# Nanobody mutations at the surface of Cas6

A loop phenylalanine offers an aromatic ring for packing in a site built largely of strands on the target, the CRISPR RNA-processing endoribonuclease Cas6 from Thermocrinis. The binder is a 126-residue nanobody. All structures and binding outcomes here are computed predictions rather than measurements.

Target sequence: MPVLVELSFRLKEVPEVLYPADVHGLFFNLFEESIAERLHREPKKPFSIKGFSLENSTLRLELALLEDKLYPALIHGYYFPKRDLHLRGIALNPIKGKGLKEKKALSYQELLETEPHRKLQMEFFSPTAFNRFKFDYPLPEPHLVFYNLASRWNTFSEIPIEISETEILKNTMVYEFEGATQEFVIDQKLKRVGFVGRVVFLVKDPEVAKKLSVLALFSNFAGVGIKTTMGMGAVKASLKGAIQRSSPEN

Starting binder: QVQLVESGGGLVQPGGSLRLSCVASGFPPGIFRYAAMGWFRQAPGKEREGLSRIGPRTFEYTSYSDSVKGRFTISRDNAKNTVYLQMNSLKPEDTAVYYCARQKYISVFGVEYDYWGQGTQVTVSS

A model of the two together, with the target as the first chain:
């Protein structure tokens, strides 16, 4: 079940700098060793990190989990952490009471019940990019966006969404486009370039619109593109222009 | 090119209030909402002091320095490309030039700011 979660921690002192790579390391340290090893091994990670903020020694981290068993394991690791959680060598502790918040939870089955829509809006809040021949491609082409989402959906859902890049390309246009490229800093030595902005996708075929509507809502958890485990590709999707369903045989 | 212009400064009595505005221009359309913004001040002969930050829509947060927490409130209106600083219970030690700035990278704590306004003078005296 996809779950959106906010975690808060109290740091013993405020670091001079904190990178996404540091927060990514902290996330892994919330799990027992066997789970953390599996998460490292998986080619497609069953989580996304939406981002973090640090205010007055309080770290807030927003993330999504894409597998059912990860959420109970995260809750356990948050309240009963491995000994001595650290971030850049600074000790940190969970916050009693409201330190873990479930923001939203939707099952894969509930997502599949999404009504088809012709207009799919996506706000790309953090820089979003795609692998292309060893380069980052920072433009949200319909087939890049939705095939990335379908690939991740099919990794974690028991019910696949079958769709090709060609099928997406033939049936989906960019209807509205507003944005720019921006740099995303992962650590001291690593920067990536991605798209930030808003896109409305218009989908012609009703069968394709059904599939892409499901994937658009899934993107609110999974994110889009490369480095979603580092805070890239954080998106908010909304659906417009609901389609009246015809007979399944049509 | 991004430009930031502060306004709303002036002379005010101790205990009074002011609202500063920072209007951004030169952003691509609709992109201001994804920027993190800060307010700073500098009194004569002193180093520049960070006062408050406001995060982008993605990570809605506000933060305040201890010197202004509880008296100052940061807010934004993304439709107007504007960030505000509401300053209440003003003290003579709040006298300074006030600046807004854009955070260079939204992904990193402890970040540089790459665009700065020209500043607006705030003077608190009887």
């Amino acid at each position: 079940m996809p779950v959106l979660v906010e975690l808060s921690f109290r740091l013993k002192e405020v670091p001079e700098v904190l990178y996404p790579a540091d927060v990514h390391g902290l996330f892994f340290n919330l799990f027992e060793e066997s789970i953390a090893e599996r998460l490292h091994r998986e080619p497609k990670k069953p989580f996304s990190i939406k981002g973090f903020s640090l205010e007055n020694s309080t770290l807030r981290l927003e993330l999504a989990l894409l597998e059912d068993k990860l959420y109970p394991a995260l809750i356990h690791g948050y309240y009963f952490p491995k000994r001595d959680l650290h971030l850049r060598g600074i000790a940190l502790n969970p916050i009693k009471g409201k330190g873990l918040k479930e923001k939203k939870a939707l099952s894969y089955q509930e997502l599949l019940e999404t009504e088809p829509h012709r207009k799919l809006q996506m706000e790309f809040f953090s820089p979003t990019a795609f692998n292309r021949f060893k380069f980052d491609y920072p433009l949200p082409e319909p087939h890049l966006v939705f095939y990335n989402l379908a690939s991740r959906w099919n990794t974690f859902s028991e019910i696949p969404i079958e769709i090709s890049e060609t099928e997406i390309l033939k049936n989906t246009m960019v209807y509205e486009f507003e944005g720019a490229t921006q740099e995303f800093v992962i650590d001291q030595k690593l920067k990536r370039v991605g798209f930030v902005g808003r896109v409305v996708f218009l989908v012609k075929d009703p069968e394709v619109a059904k599939k892409l509507s499901v994937l658009a809502l899934f993107s609110n958890f999974a994110g889009v593109g490369i480095k979603t485990t580092m805070g890239m590709g954080a998106v908010k999707a909304s659906l417009k222009g609901a389609i009246q369903r015809s007979s399944p045989e049509n | 090119q991004v430009q930031l212009v502060e306004s709303g400064g002036g002379l005010v009595q101790p205990g009074g209030s002011l609202r500063l505005s920072c209007v951004a221009s030169g952003f691509p359309p609709g992109i201001f909402r994804y920027a993190a913004m800060g307010w700073f001040r500098q009194a004569p002969g002193k180093e520049r002091e960070g006062l408050s930050r406001i995060g982008p829509r993605t990570f809605e947060y506000t933060s305040y320095s201890d010197s202004v927490k509880g008296r100052f409130t940061i807010s934004r209106d993304n439709a107007k490309n504007t960030v505000y600083l509401q300053m209440n219970s003003l003290k003579p030690e709040d006298t300074a030039v006030y600046y807004c700035a854009r955070q260079k990278y939204i992904s990193v704590f402890g970040v540089e700011y790459d665009y700065w306004g020209q500043g607006t003078q705030v003077t608190v005296s009887s």

Numbering runs sequentially along each chain, and residues belong to the binder unless marked as the target's. Each candidate is made from and compared with the reference, the best design so far.

## T58G+S107P+F109I

Rank T58G+S107P+F109I against the starting reference: which binds more strongly?

Result: The candidate is predicted to be stronger. In CDR3, P107 gives up serine's hydrogen bond to the target's V185 backbone but adds packing against target P20 and F52, suitable neighbours for a nonpolar ring. I109 keeps only target L18 from phenylalanine's broader contacts, and G58 in CDR2 loses a hydrogen bond to the target's F125 backbone. No mutation can take sole credit, and all three carry forward.

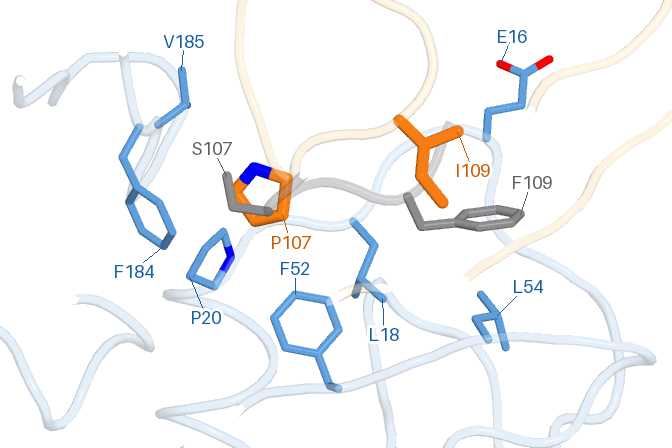
F109I and S107P, with old side chains gray, new ones orange, and target residues including L18, P20 and F184 blue. In every panel, a dashed line is a polar contact in that particular model; a bond that most other predictions lack is treated as absent in the text.

## R57P

True or false: R57P would cost the binder some binding.

Result: True, predicted binding falls. R57 in CDR2 forms a salt bridge with target E123 and lies against target F125. Proline keeps only the latter contact. The missing charge probably matters, even though R33 now pairs with that glutamate. The reference stays.

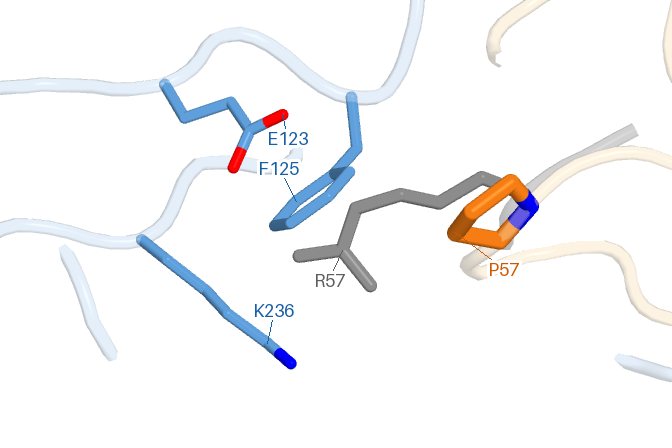
R57P beside target E123, F125 and K236.

## I31L+R57I+I109R

Is I31L+R57I+I109R likely to make the binder stickier?

Result: No, it is predicted to be less sticky. I57 cannot form the salt bridge to target E123, L31 in CDR1 loses target V196, and R109 trades packing on target L18 for a hydrogen bond to the target's P15 backbone. Any of these could contribute, and none is kept.

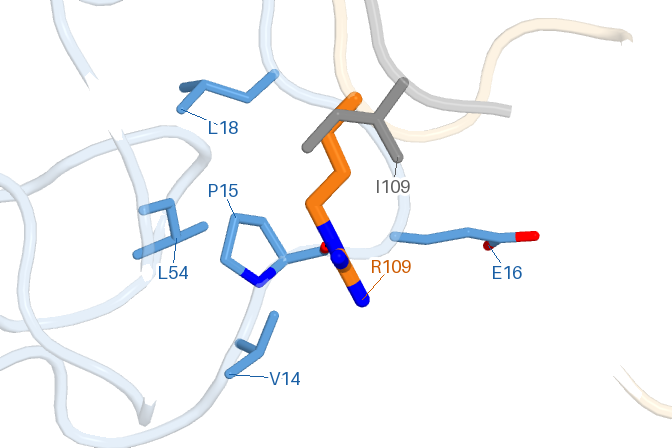
I109R near target P15, E16 and L18.

## I106P

Does I106P raise binding?

Result: It does, by a large predicted margin. I106 in CDR3 touches target P127 and Q182 and makes backbone hydrogen bonds with target E183 and V185. With proline, which lacks a backbone NH, those bonds disappear and the binder shifts, setting the ring against target P20, F184 and V185. A stiffer loop fitting this nonpolar patch may explain the gain. This becomes the reference.

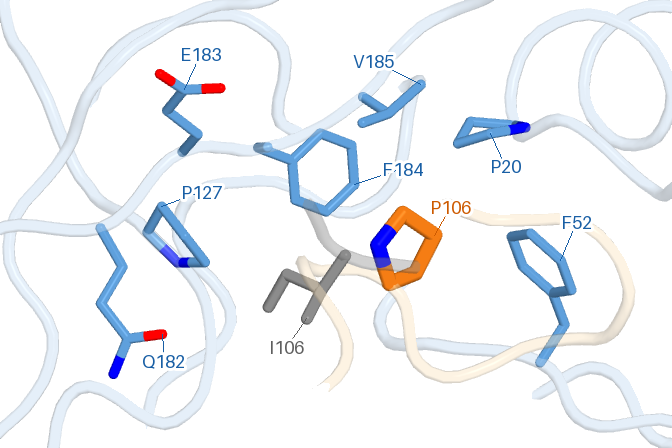
I106P among target P20, P127, F184 and V185.

## A35S

Suppose someone swaps in A35S. Is that an upgrade?

Result: No, a large predicted downgrade. Neither residue at this CDR1 position touches the target steadily, so direct contacts do not explain it. Elsewhere, Y105 loses its hold on target Q182, V185 and V196, suggesting an indirect effect. Alanine stays.

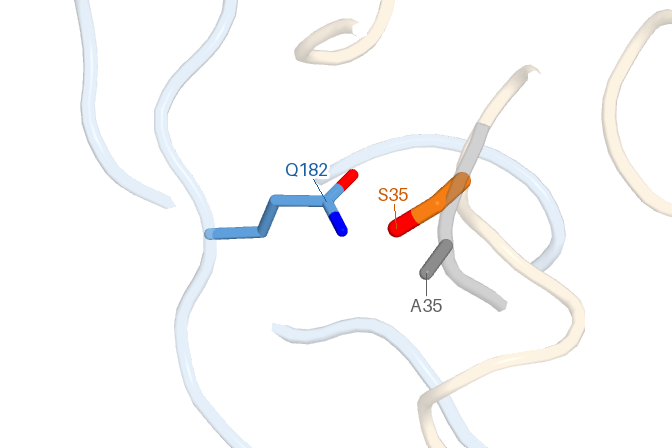
A35S with target Q182.

## I31V+V108L

Would I31V+V108L bind more weakly than the reference, or more strongly?

Result: More weakly, by prediction. The shorter V31 keeps target G179 but loses target E178, while position 108 moves from target F52 to target Y19 and V185. K104's salt bridge to target E183 also disappears. The two mutations' effects cannot be separated, and both are dropped.

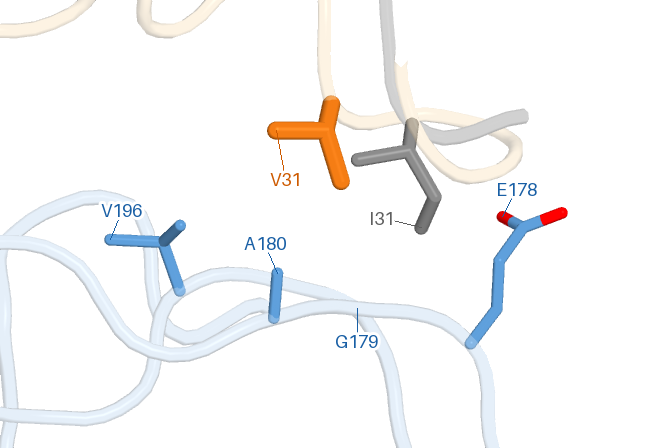
I31V beside target E178, G179 and A180.

## R57S+Y61R+Y105I

Which binds more strongly, R57S+Y61R+Y105I or the reference?

Result: The reference, by a wide computed margin. Y105 spreads across target P127, Q182, F184 and V196, whereas I105 makes no lasting contact. S57 loses the salt bridge to target E123. R61 pairs with target E6 but sits near the like-charged target R60, and the binder shifts. Losing the broad ring at 105 is one plausible cause among several. The reference stands.

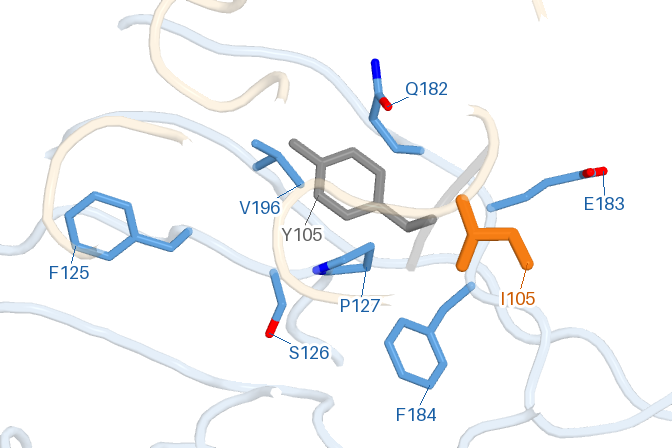
Y105I among target P127, Q182, F184 and V196.

## R33Y+I109L

True or false: R33Y+I109L would cost the binder some binding.

Result: True, and the predicted loss is large. R33 in CDR1 forms a salt bridge with target E178, while neutral Y33 finds no steady partner. L109 rearranges its packing but preserves the backbone hydrogen bond to target L18. The lost charge pair seems the likelier cause, though it is not tested alone. Neither mutation is kept.

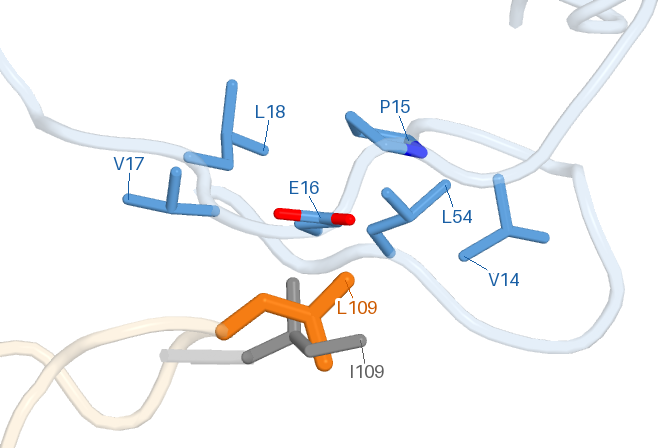
I109L near target P15, V17, L18 and L54.

## I31L

Is I31L likely to make the binder stickier?

Result: No, it is modelled as far less sticky. Leucine touches target G179 and A180, where isoleucine touches target E178 and G179, and K104 loses its salt bridge to target E183. The two side chains are equal in size, so shape probably matters against this strand. Isoleucine stays.

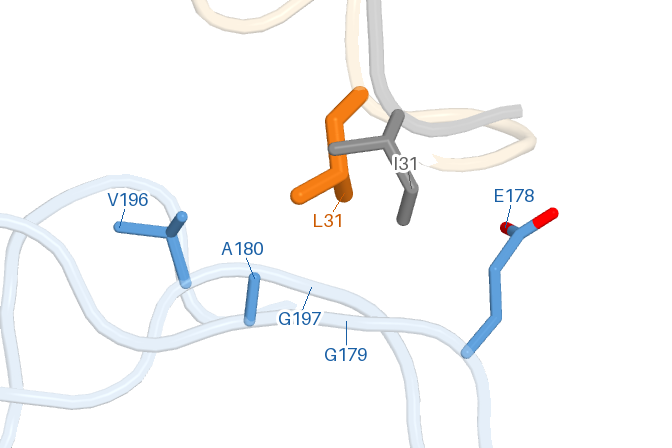
I31L beside target E178, G179 and A180.

## T62R+G110L

Does T62R+G110L raise binding?

Result: It doesn't; predicted binding drops sharply. R62 replaces a backbone hydrogen bond to target E55 with a salt bridge, and L110 rests against target E16 and V17, which glycine only grazes. However, the binder shifts and K104 separates from target E183. The local gains may come at the expense of the overall fit, and the reference is unchanged.

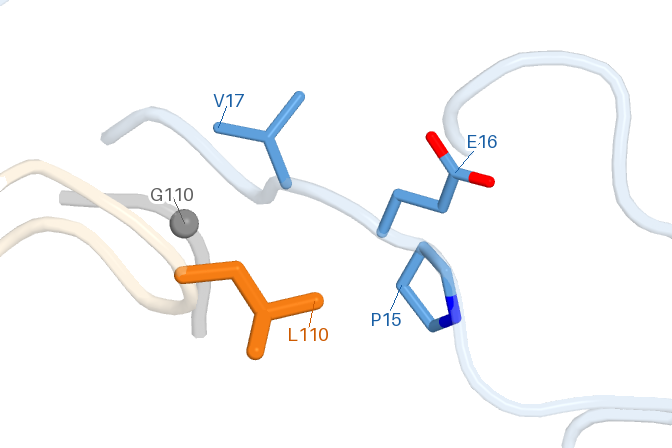
G110L beside target P15, E16 and V17.

## G58N+V111G

Suppose someone swaps in G58N+V111G. Is that an upgrade?

Result: Yes, a predicted upgrade. N58 lies against target F125, which glycine hardly reaches, while G111 gives up valine's contact with target V185. Elsewhere, P29 gains a backbone hydrogen bond with target G179, and I109 reaches target V14 and L54. Better packing in CDR2, a freer CDR3, or both could be responsible. The pair joins the reference.

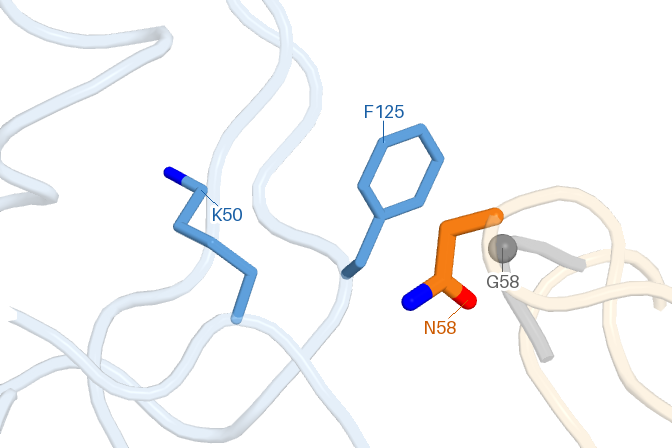
G58N beside target K50 and F125.

## G110I

Would G110I bind more weakly than the reference, or more strongly?

Result: Much more weakly, as modelled. Isoleucine adds packing on target E16 and L18 and a backbone hydrogen bond with the former. Yet I31, R102 and K104 lose contacts with target G179, Q182 and E183, respectively. As with leucine here, added bulk or reduced flexibility may disturb the wider interface. Glycine stays.

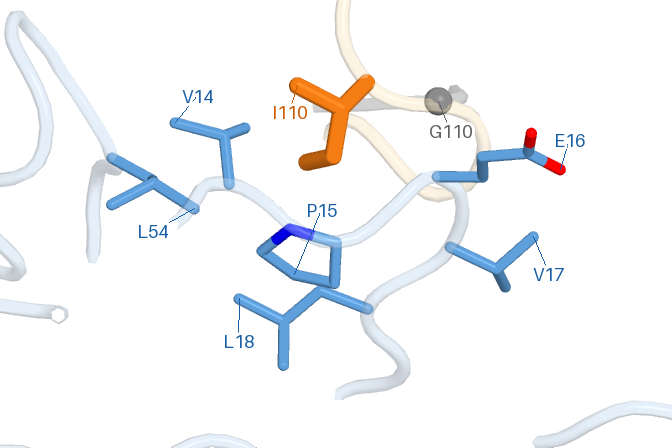
G110I near target E16, V17 and L18.

## N58I+Y61E

Rank N58I+Y61E against the reference: which binds more strongly?

Result: The reference is predicted to be far stronger. I58 still touches target F125. Y61 in CDR2 lies across target S53 and E55, whereas E61 hydrogen-bonds to the serine and pairs with target R60 but brings negative charge close to target E55. That repulsion and the missing ring may outweigh the new bonds, although I58 could also contribute. Both are dropped.

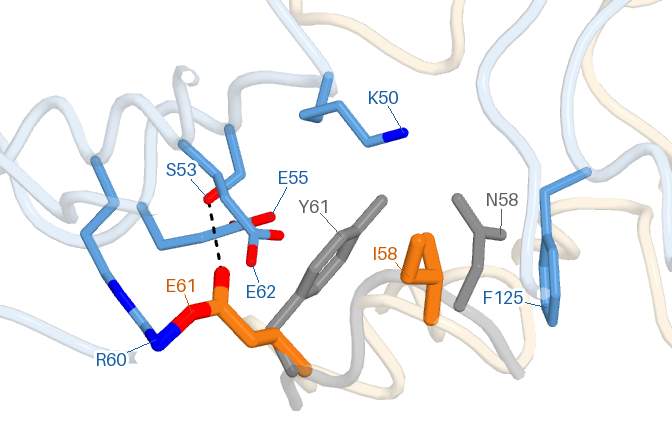
Y61E and N58I with target S53, E55, R60 and F125.

## I31L+Y34M+E112G

True or false: I31L+Y34M+E112G would cost the binder some binding.

Result: True, a great deal by prediction. The candidate cannot be placed reliably, so its contacts are unknown. In the reference, Y34 in CDR1 hydrogen-bonds to target E123 and nestles against target F125, V196 and G197, while E112 only brushes target K191. Methionine lacks tyrosine's ring and hydroxyl, but I31L is also unfavorable alone. The reference stays.

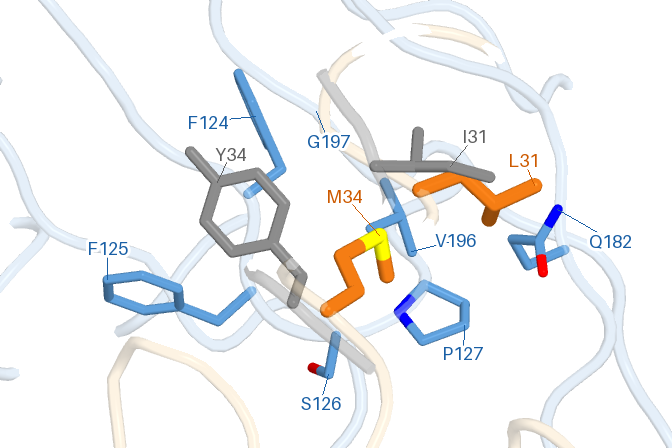
Y34M and I31L, laid onto the earlier design's pose, near target F125, V196 and G197.

## Y34L+P106W+E112I

Is Y34L+P106W+E112I likely to make the binder stickier?

Result: No, it is expected to be far less sticky. No trustworthy binding arrangement emerges. Leucine cannot supply Y34's hydrogen bond to target E123, and tryptophan may not suit proline's place against target P20, F184 and V185. The share due to E112I is unknown, and none is kept.

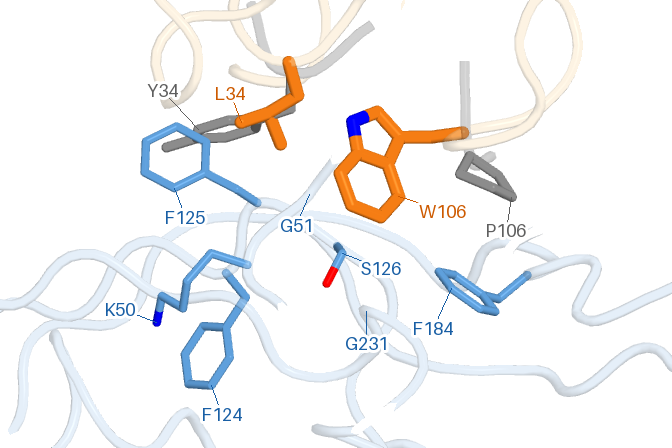
P106W and Y34L with target F125, S126 and F184.

## P29Y+Y61Q

Does P29Y+Y61Q raise binding?

Result: It doesn't; it greatly lowers predicted binding. Y29 in CDR1 keeps the backbone hydrogen bond with target G179 and adds packing, but neighbouring P28 loses target A180. Q61 hydrogen-bonds to target S53 and touches target R60 in place of tyrosine's packing. Since glutamine is neutral, ring loss may be the common problem at 61, though losing P29's rigidity could matter too. The reference stands.

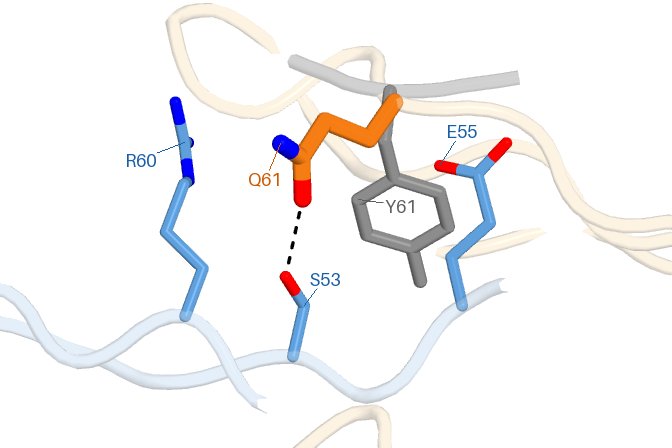
Y61Q beside target S53, E55 and R60.

## Y34L+P106T

Suppose someone swaps in Y34L+P106T. Is that an upgrade?

Result: No, a steep predicted downgrade. The complex is too uncertain for new contacts to be read. Leucine removes the aromatic ring beside target F125, and threonine puts a polar, less constrained residue where proline meets a nonpolar patch. Either could be responsible, and neither is kept.

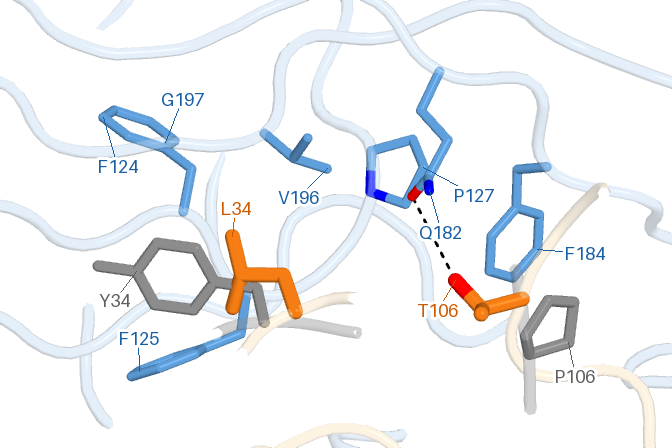
Y34L and P106T with target F125, F184 and V196.

## What this target wants

The best design carries T58N+I106P+S107P+F109I+V111G. It is predicted to bind far better than the start, with a confidently modelled interface.

Final binder: QVQLVESGGGLVQPGGSLRLSCVASGFPPGIFRYAAMGWFRQAPGKEREGLSRIGPRNFEYTSYSDSVKGRFTISRDNAKNTVYLQMNSLKPEDTAVYYCARQKYPPVIGGEYDYWGQGTQVTVSS

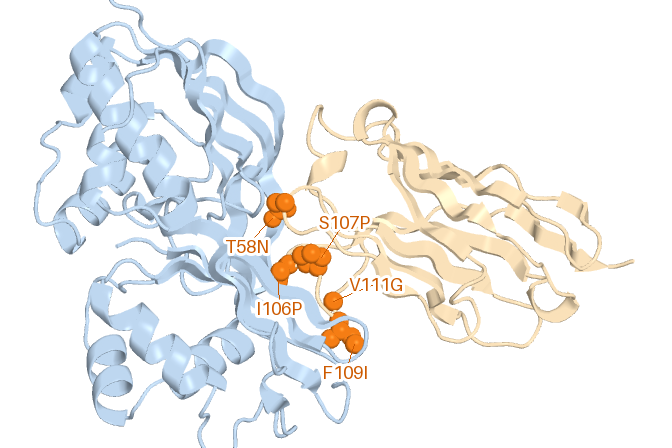
The final complex, with the target pale blue, the binder pale orange, and side chains that differ from the start as orange spheres.

In CDR3, the predictions most clearly favor proline at 106 against target P20, F184 and V185, the only gain traced to a single mutation. Combined mutations suggest keeping aromatic Y105 beside it and nonpolar I109 near target V14, L18 and L54.

In CDR1 and CDR2, they favor isoleucine at 31 against target G179 and positive R57 opposite target E123. With less certainty, because these positions change only alongside others, they favor R33 opposite target E178, Y34 and N58 against target F125, and aromatic Y61 across target S53 and E55.

The predictions argue against bulk at 110, leucine at 31, serine at 35, and removal of the interface tyrosines. A new local contact is no assurance of stronger predicted binding if the rest of the interface loosens.